# Fitting an antibody Fv to an HxlR-type helix-turn-helix domain

This site posed a mixed chemical problem: exposed valines, prolines and tyrosines lay among several arginines and glutamates. A binder had to cover the nonpolar surface while accommodating charged groups that are costly to take out of water. The target was an HTH hxlR-type domain-containing protein from Bacteroidota.

Target sequence: MRKERSTNAMNEAAIVRGCGMAYTLSVLGGRWKPAILFRLLQGRMRYSELLRAVEGVSERMLVAQLREMEADGLVRRIVYAEVPPRVEYELTEKGMSAEQVIESMSDWGNLNRPD

Starting Fv: VH: QVQLQESGPGLVKPSETLSLTCTVSGGSDDFDVSYWGWIRQPPGKGLEWIGSIILPEITNYNPSLKSRVTISVDTSKNQFSLKMNSMTAADTAVYYCARPLSSSDVDDDDKGLAAFRYWGQGTLVTVSS VL: QSALTQPPSVSGAPGQRVAISCTGSSANIGAGNYVHWYQQLPRTAPKLLIYGNDKRASGVPDRFSGSQSGTSASLVITGLQPEDEADYFCQSIDDSLIALVFGTGTKVTVL

Folding the sequences together gives this model.
């Protein structure tokens, strides 16, 4: 196999490194997902409790964000068999691990933001 | 403001399937977090809860009707639907769709649970040969 | 057979007080499940009056009030008006049936 495979391996490594950062921004970026994640770090919450805790979010937006975070494996929806059903959200193990990512972003932002 | 409208046939033959649709407009059409219901009322009689749905696919049905009832949602059309199999003359009634108070409508979520604030106008379904 | 029982009818003169009982059990109202009340004018959909035992829905006059005690609830109409002539239904959750249940209904007649 010619050197092209070695060059592709280096290109693939660079892509994986770039994909990692791009992936993180794709699942944790935006106005609402960090705030939602922050609240759920403190424990499992009912949808209504989360709606009140994330200031300024609309019901439509909160549902959309939770749906995306669930699809990204960051939260799970827990359904209690009641009438009406009680629905709660909690962080997955993957979601819990994002605390350090948010802290690093906050630290960098505090150090670098203008006065 | 939220508005609901039932649509479907007014006449159904015995043993056949009733199919009704509720179209939701004019506000927060949040099927993921609202408990959308079907309620019926035989002429001159009381109200009977048929069932309710909250997405992504949580349904609850009146135990007396559960074997015959299916409720589903089409979020792309802002609609939820009722299918009821094996219709009999006893199923002749006005059928209503309804939406409860939402979390943003109340100070205490538990107090507003399944309190149906918004109703369609109702549609009469007659089961007759 | 209804899980929530109401008197079939009550009546009063304009300006008087009427009360409508909703009698449940330990499986519904007695389990701490809230009671909601609906008014239904002839040939119209029900209208939410009271939720959470005692909270008035938006736009409902303060002459309507609700309360709960034990396994029962009550809707009170003071200063009865001709427009209050309607059917009234209570509603709660029944834990044994795992269902929403409506009361048997009460017709209020204004004399």
């Amino acid at each position: 196999m010619r050197k092209e495979r070695s060059t592709n391996a280096m290109n693939e490594a660079a892509i994986v490194r770039g994909c990692g950062m791009a992936y993180t921004l794709s699942v944790l970026g935006g106005r609402w997902k960090p705030a939602i994640l922050f609240r759920l770090l403190q424990g499992r919450m009912r949808y209504s409790e989360l709606l009140r805790a994330v200031e300024g979010v609309s019901e439509r937006m909160l549902v959309a964000q939770l749906r995306e975070m669930e699809a990204d494996g960051l939260v799970r929806r827990i359904v209690y068999a009641e009438v009406p059903p009680r629905v709660e959200y909690e962080l997955t193990e993957k979601g819990m691990s994002a605390e350090q990512v948010i802290e690093s972003m906050s630290d960098w932002g505090n150090l670098n933001r203008p006065d | 403001q939220v508005q609901l409208q039932e649509s479907g046939p007014g006449l159904v033959k015995p043993s056949e399937t009733l199919s009704l649709t509720c179209t939701v407009s004019g506000g927060s059409d949040d099927f993921d977090v609202s408990y959308w219901g079907w309620i019926r009322q035989p002429p001159g009689k009381g109200l009977e809860w048929i069932g309710s749905i909250i997405l992504p696919e949580i349904t609850n049905y009146n135990p007396s009707l559960k074997s015959r009832v299916t409720i589903s949602v089409d979020t792309s059309k802002n609609q939820f639907s009722l299918k009821m199999n094996s219709m009999t003359a006893a199923d002749t009634a006005v059928y209503y769709c309804a939406r409860p108070l939402s979390s943003s409508d109340v100070d205490d979520d538990d107090k507003g649970l399944a309190a149906f604030r918004y109703w369609g106008q109702g549609t009469l379904v007659t089961v007759s040969s | 057979q209804s899980a929530l029982t109401q008197p079939p009818s009550v009546s009063g003169a304009p300006g008087q007080r009427v009360a409508i009982s909703c009698t449940g059990s330990s499986a519904n109202i007695g389990a701490g499940n809230y009671v909601h009340w609906y008014q239904q004018l002839p040939r119209t959909a029900p209208k939410l009056l009271i939720y959470g035992n005692d909270k008035r829905a938006s736009g409902v006059p303060d002459r309507f009030s609700g309360s709960q005690s034990g396994t029962s609830a009550s809707l009170v109409i003071t200063g009865l008006q001709p427009e209050d002539e309607a059917d009234y239904f209570c509603q709660s959750i029944d834990d044994s049936l795992i269902a929403l249940v409506f009361g048997t209904g009460t017709k209020v007649t204004v004399l």

Every structure here was modelled, and every binding outcome was predicted from the modelled interface rather than measured. Binder residues carry VH or VL, numbered sequentially along each chain; residues without a chain label belong to the target. Each variant was compared with its parent, the best design up to that point.

## VH p.Ser102Ala and VL p.Leu100Met

This pair was predicted to impair binding and was dropped. In the parent, VH Ser102 in CDR-H3 only grazed Glu59, and VL Leu100 in CDR-L3 only grazed Val83. The variant could not be placed reliably on the target, so no contacts explained the loss.

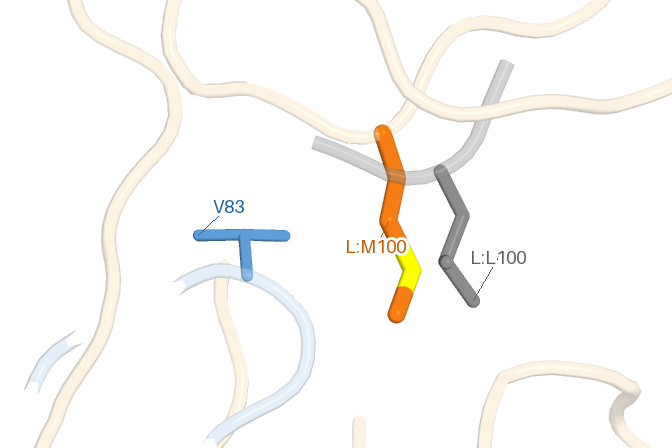
VL p.Leu100Met near Val83, with the old side chain gray, the new one orange and target residues blue. The close-ups each come from a single predicted structure, whose polar contacts are dashed; the text goes by what most predictions agree on, which may be fewer bonds.

## VH p.Gly27Gln and p.Asp30Tyr

Predicted binding was essentially unchanged by these CDR-H1 changes, and the parent stayed. VH Tyr30 lay against Glu59, replacing an aspartate that had put two negative charges close together. VH Gln27, like the glycine, merely brushed Arg60. Removing the apparent repulsion brought no net benefit in this pairing.

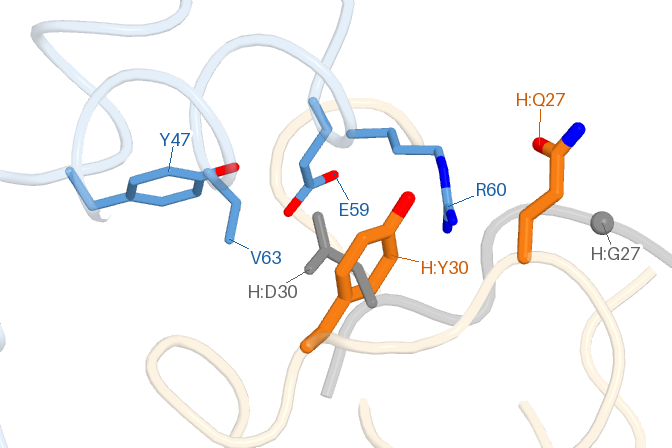
VH p.Asp30Tyr and p.Gly27Gln with Tyr47, Glu59, Arg60 and Val63.

## VH p.Ser104Thr, VH p.Leu113Arg and VL p.Ile93Phe

Together these were predicted to impair binding, and none was kept. VH Leu113 in CDR-H3 and VL Ile93 in CDR-L3 had both rested on Pro84, while VH Ser104 skimmed Glu59. Charge or bulk beside the proline may have fitted poorly, but the variant gave no dependable pose to check.

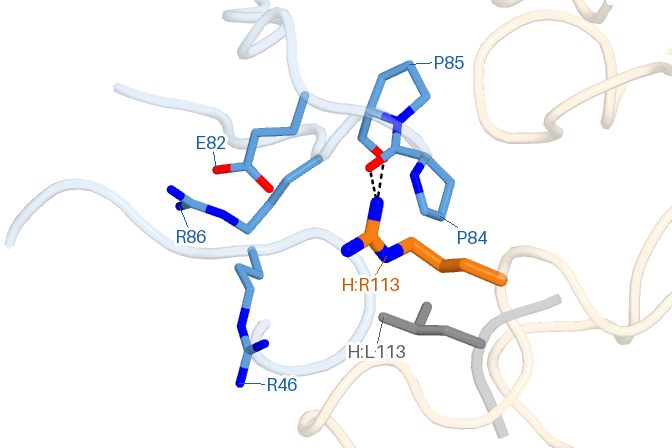
VH p.Leu113Arg with Arg46, Glu82, Pro84, Pro85 and Arg86.

## VH p.Asp32Arg, p.Tyr35Phe and p.Asp109Glu

The prediction was impaired binding, so the parent remained. In CDR-H1, VH Asp32 had formed a salt bridge with Arg67, and VH Tyr35 had covered Pro84 and Pro85; in CDR-H3, VH Asp109 had hydrogen-bonded to Ser48. Repulsion from Arg67 was a plausible cause, though the variant's placement was too uncertain to show it.

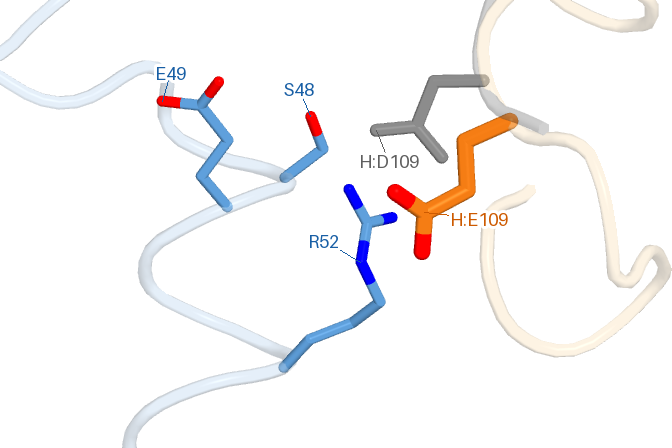
VH p.Asp109Glu, laid onto the parent's pose, with Ser48, Glu49 and Arg52.

## VH p.Asp32Trp and p.Ser103Val

These changes left predicted binding about level and were not retained. VH Trp32 exchanged the salt bridge for packing against Val63 and Arg67, plus a backbone hydrogen bond to Arg77. In CDR-H3, VH Val103 reached Leu51 as well as Ser48. The extra nonpolar contact may have offset the lost charge pair.

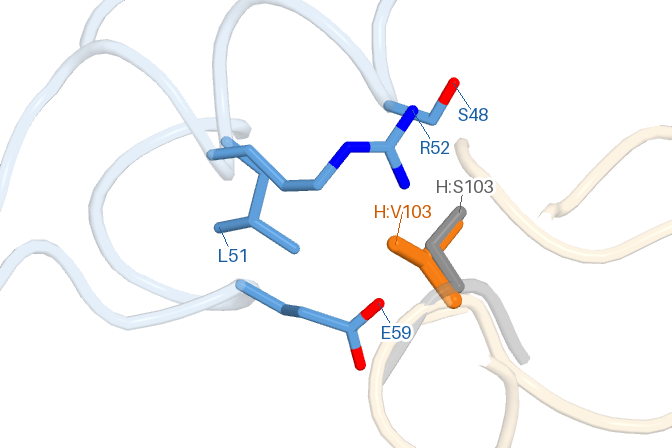
VH p.Ser103Val with Ser48, Leu51, Arg52 and Glu59.

## VH p.Leu55Phe, VH p.Ser103Pro and VL p.Ile93Thr

This variant was predicted to improve binding and became the parent. In CDR-H2, VH Phe55 made a backbone hydrogen bond to Arg77, which the leucine had scarcely reached. VH Pro103 added Tyr47 to the existing Ser48 contact, and its ring may have stiffened CDR-H3. VL Thr93 left Pro84 to sit against Val83 and hydrogen-bond to its backbone, while VH Ala114 picked up Pro84. No single change could be credited.

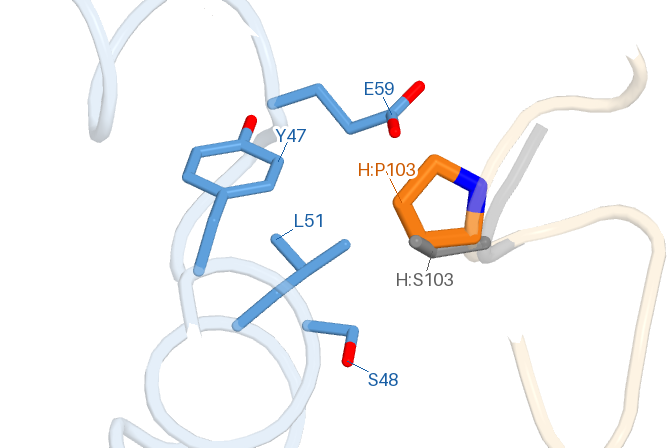
VH p.Ser103Pro with Tyr47, Ser48, Leu51 and Glu59.

## VH p.Tyr35Arg and p.Ile54Val

Binding was predicted to stay much the same, and the parent was kept. VH Arg35 gave up the tyrosine's packing on Val83, Pro84 and Pro85 for a salt bridge with Glu59. In CDR-H2, VH Val54 kept Pro85 but touched Pro84 instead of Val87. One set of interactions apparently compensated for the other.

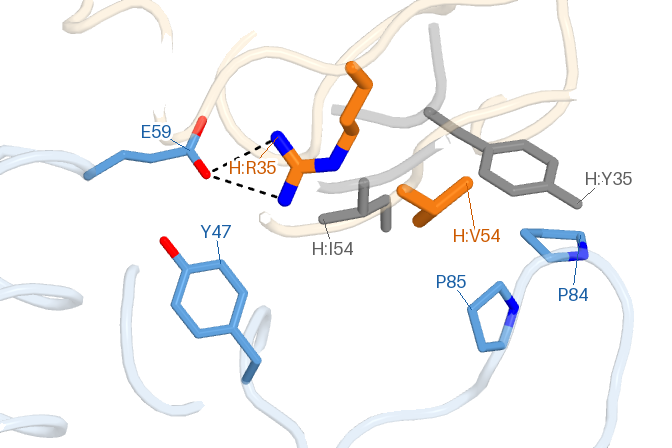
VH p.Ile54Val and p.Tyr35Arg with Tyr47, Glu59, Pro84 and Pro85, the parent laid onto the new pose.

## VH p.Ile54Leu, p.Glu57Asp and p.Lys111Asp

Predicted binding improved, and all three changes were carried forward. In CDR-H2, VH Asp57 formed a salt bridge with Arg77 and touched Val79, whereas the glutamate had found no stable partner. With the charge unchanged, the shorter side chain probably positioned its carboxylate better. VH Leu54 added Val79 to its Pro85 and Val87 contacts. Neither residue at VH 111 in CDR-H3 held a contact, although an acid may have better suited this arginine-rich surface.

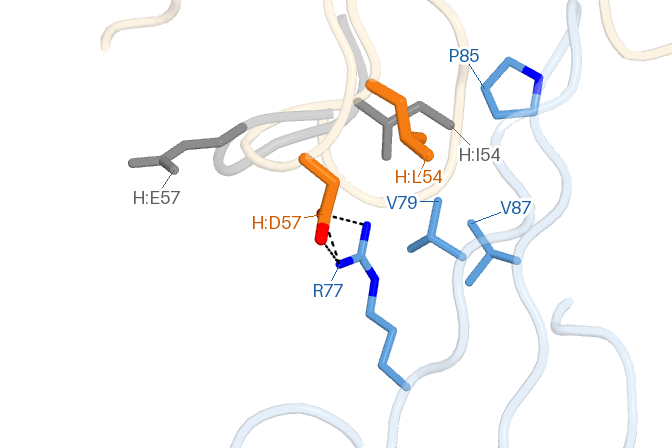
VH p.Ile54Leu and p.Glu57Asp with Arg77, Val79, Pro85 and Val87.

## VH p.Pro56Gly and p.Gly112Asp

The pair was predicted to improve binding and gave the next parent. In CDR-H3, VH Asp112 paired with Arg46, where glycine had made no lasting contact. VH Gly56 lost the proline's faint touch on Arg77 but may have let CDR-H2 relax. The pose shifted: VH Phe55 gained Tyr47, VH Val33 moved from Tyr47 to Glu59, and framework VH Trp49 met Val83. The benefit could have come from the salt bridge, the repositioning or both.

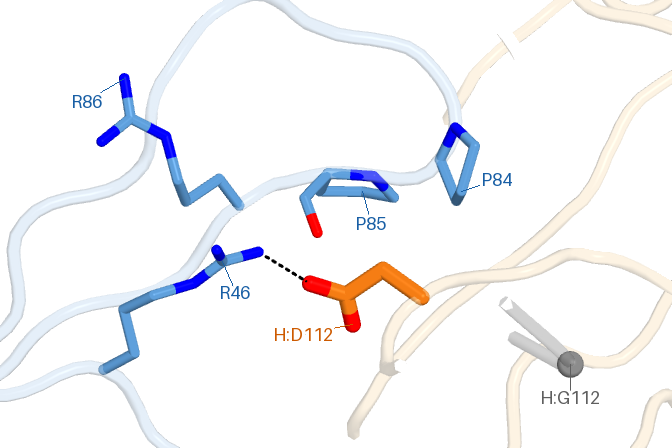
VH p.Gly112Asp with Arg46, Pro84, Pro85 and Arg86, the parent laid onto the new pose.

## VH p.Asp29Glu, p.Phe55Tyr and p.Ile58Met

This combination was predicted to impair binding severely and was discarded. VH Phe55 had nestled against Tyr47, Val63 and Val87, with a backbone hydrogen bond to Arg67. Tyrosine kept only Val87, perhaps because its hydroxyl fitted this nonpolar patch poorly. Nearby, VH Met58 kept Val79 but traded Arg77 and Pro85 for Val87. Closer contact between Arg60 and VH Glu29 in CDR-H1 did not compensate.

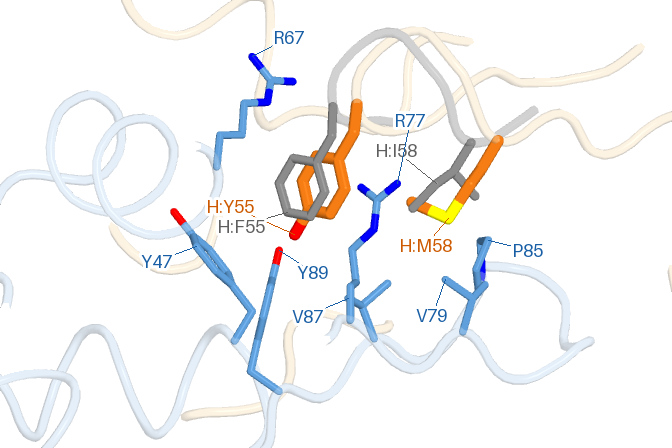
VH p.Phe55Tyr and p.Ile58Met with Tyr47, Arg67, Arg77, Val79, Pro85 and Val87.

## VH p.Val33Arg, p.Phe55Tyr and p.Pro103Ser

Predicted binding was greatly impaired, leaving the parent in place. VH Arg33 in CDR-H1 gained a salt bridge with Glu59, but VH Tyr55 again lost Tyr47 and Val63. VH Ser103 lacked the proline's contacts with Tyr47 and Ser48, and the flanking VH Ser102 and VH Ser104 lost their hydrogen bonds to Glu59. The proline may therefore have been holding its neighbours in position.

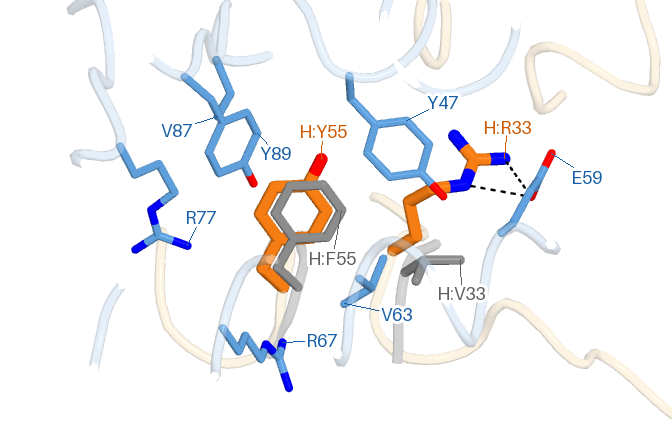
VH p.Phe55Tyr and p.Val33Arg with Tyr47, Glu59, Val63, Arg67 and Val87.

## VH p.Phe55Lys, p.Asp57Lys and p.Leu113Met

A large impairment of binding was predicted, and the variant was set aside. VH Lys55 replaced aromatic packing with a positive charge near Arg67, while VH Lys57 lost the Arg77 salt bridge and rested on Val79. VH Met113, like the leucine, hardly reached Pro84. Two lysines facing arginines seemed the likelier problem.

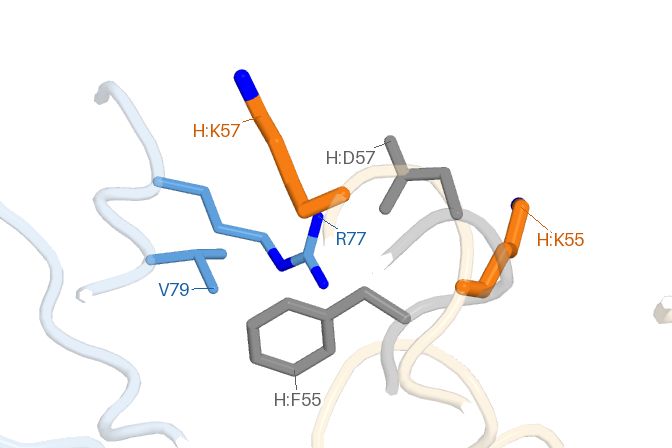
VH p.Phe55Lys and p.Asp57Lys with Arg77 and Val79, the parent laid onto the new pose.

## VH p.Phe55Trp, p.Asp57Trp and p.Ala114Trp

The three tryptophans were predicted to impair binding sharply and were not kept. VH Trp55 still covered Tyr47, Val63 and Val87 but lacked the backbone hydrogen bond to Arg67. VH Trp57 lay against Arg77 and Val79 without a salt bridge, and VH Trp114 retained Pro84. Packing survived, so lost polar interactions or crowding may have been responsible.

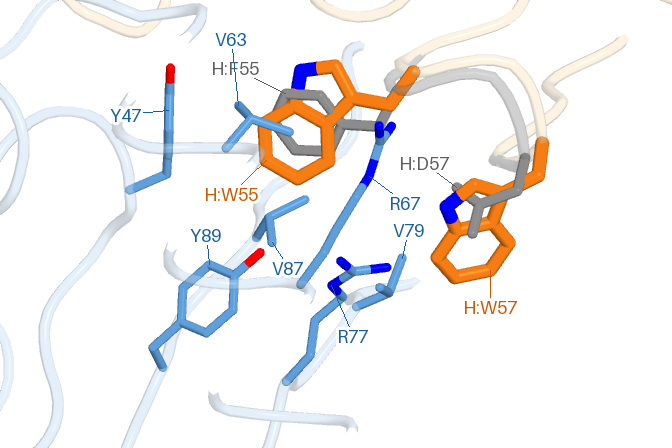
VH p.Phe55Trp and p.Asp57Trp with Tyr47, Val63, Arg67, Arg77, Val79 and Val87.

## VH p.Ser34Ala and p.Ser102Arg

No appreciable change in binding was predicted, and the parent stood. VH Arg102 replaced the serine's hydrogen bond to Glu59 with a salt bridge and packing, while VH 34 in CDR-H1 remained without a stable contact. Elsewhere, VH Asp32 lost its salt bridge with Arg67, possibly cancelling the gain.

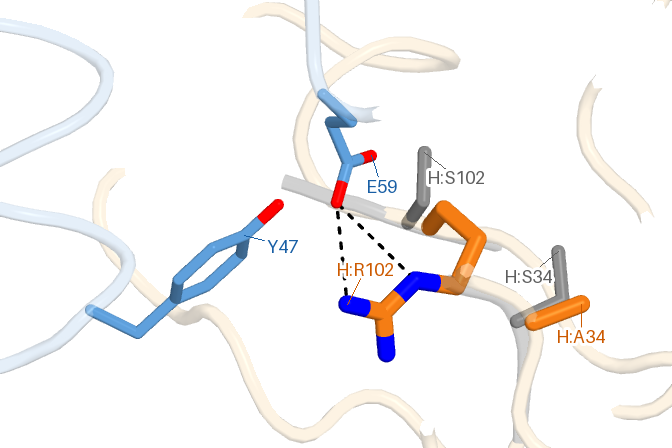
VH p.Ser102Arg and p.Ser34Ala with Tyr47 and Glu59.

## VH p.Asp57Asn, VH p.Ile58Gln and VL p.Thr93Arg

These changes were predicted to impair binding heavily, and none was adopted. VH Asn57, similar in size to aspartate but neutral, only skimmed Arg77. VH Gln58 kept just Val79, and VL Arg93 touched Val83 without the threonine's hydrogen bond. The unchanged VH Phe55 also lost Tyr47, Val63 and its bond to Arg67, suggesting a disturbance across CDR-H2.

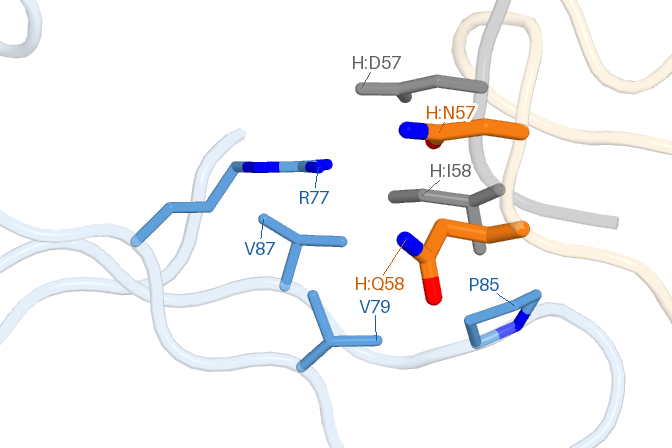
VH p.Ile58Gln and p.Asp57Asn with Arg77, Val79, Pro85 and Val87.

## VH p.Tyr35Glu, p.Leu54Phe and p.Pro103Gly

Binding was predicted to be much impaired, so the parent was retained. VH Glu35 scarcely met Pro84, where tyrosine had covered both prolines, although VH Phe54 preserved the Pro85 contact. VH Gly103 held neither Tyr47 nor Ser48, and the flanking serines again lost hydrogen bonds to Glu59, consistent with a looser CDR-H3.

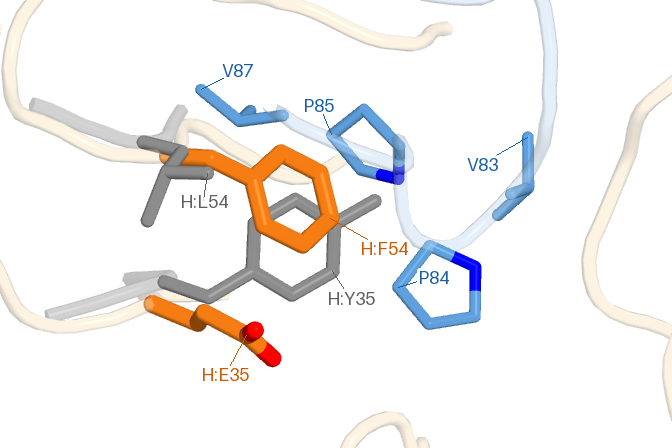
VH p.Leu54Phe and p.Tyr35Glu with Val83, Pro84, Pro85 and Val87.

## VH p.Phe55Leu, p.Asp111Lys and p.Ala114Gly

This variant was predicted to impair binding greatly and was dropped. In the parent, VH Asp111 had by now acquired a salt bridge with Arg46 and a hydrogen bond to Ser48; lysine made neither. VH Leu55 kept Val63, Val87 and the bond to Arg67, but touched Arg77 instead of Tyr47. VH Gly114 lacked the methyl group for packing against Pro84. Any of these losses could have contributed.

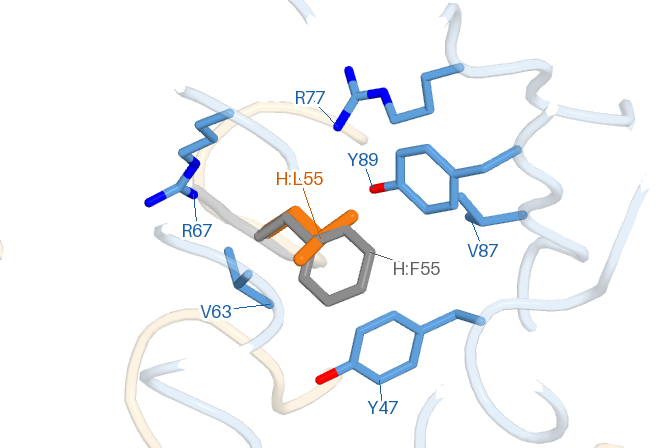
VH p.Phe55Leu with Tyr47, Val63, Arg67, Arg77, Val87 and Tyr89.

## The resulting Fv and what the predictions favored

The best design was the parent established by VH p.Pro56Gly and p.Gly112Asp. It also carried VH p.Ile54Leu, p.Leu55Phe, p.Glu57Asp, p.Ser103Pro and p.Lys111Asp, along with VL p.Ile93Thr. It was predicted to bind far better than the starting Fv, with a confidently modelled interface.

Final Fv: VH: QVQLQESGPGLVKPSETLSLTCTVSGGSDDFDVSYWGWIRQPPGKGLEWIGSILFGDITNYNPSLKSRVTISVDTSKNQFSLKMNSMTAADTAVYYCARPLSPSDVDDDDDDLAAFRYWGQGTLVTVSS VL: QSALTQPPSVSGAPGQRVAISCTGSSANIGAGNYVHWYQQLPRTAPKLLIYGNDKRASGVPDRFSGSQSGTSASLVITGLQPEDEADYFCQSTDDSLIALVFGTGTKVTVL

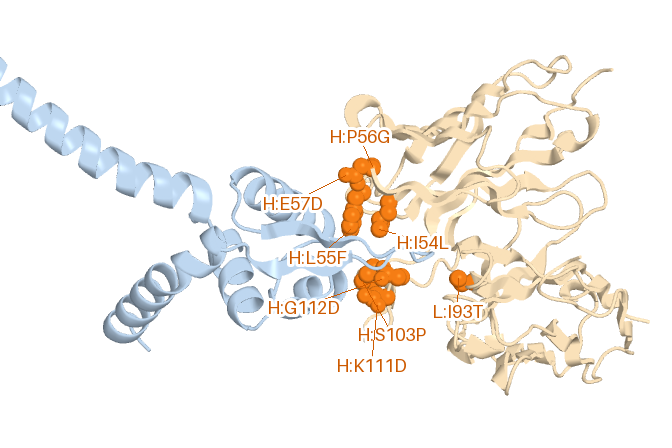
The whole final complex, with the target pale blue, the binder pale orange and side chains that differ from the start as orange spheres.

Because changes always came in groups, each positional preference was an inference. In CDR-H2, the predictions favored phenylalanine at VH 55 against Tyr47, Val63 and Val87, a short acid at VH 57 facing Arg77, and aliphatic side chains at VH 54 and VH 58 near Pro85. In CDR-H3, they favored proline at VH 103 against Tyr47 and Ser48, flanked by hydrogen-bond donors for Glu59, and aspartates at VH 111 and VH 112 for Arg46. The target's loop from Val83 to Pro85 was suited by threonine at VL 93 for its backbone, and by alanine at VH 114 and tyrosine at VH 35 for its prolines, although arginine at VH 35 was tolerated.

The predictions disfavored every combination that replaced VH Phe55, VH Asp57 or VH Pro103, even with close relatives, as well as those placing positive charge near the target's arginines. Variants that added a salt bridge to Glu59 or introduced tryptophans brought no net gain. Overall, the predictions favored closely fitted nonpolar contacts bordered by aspartates that could reach the arginines.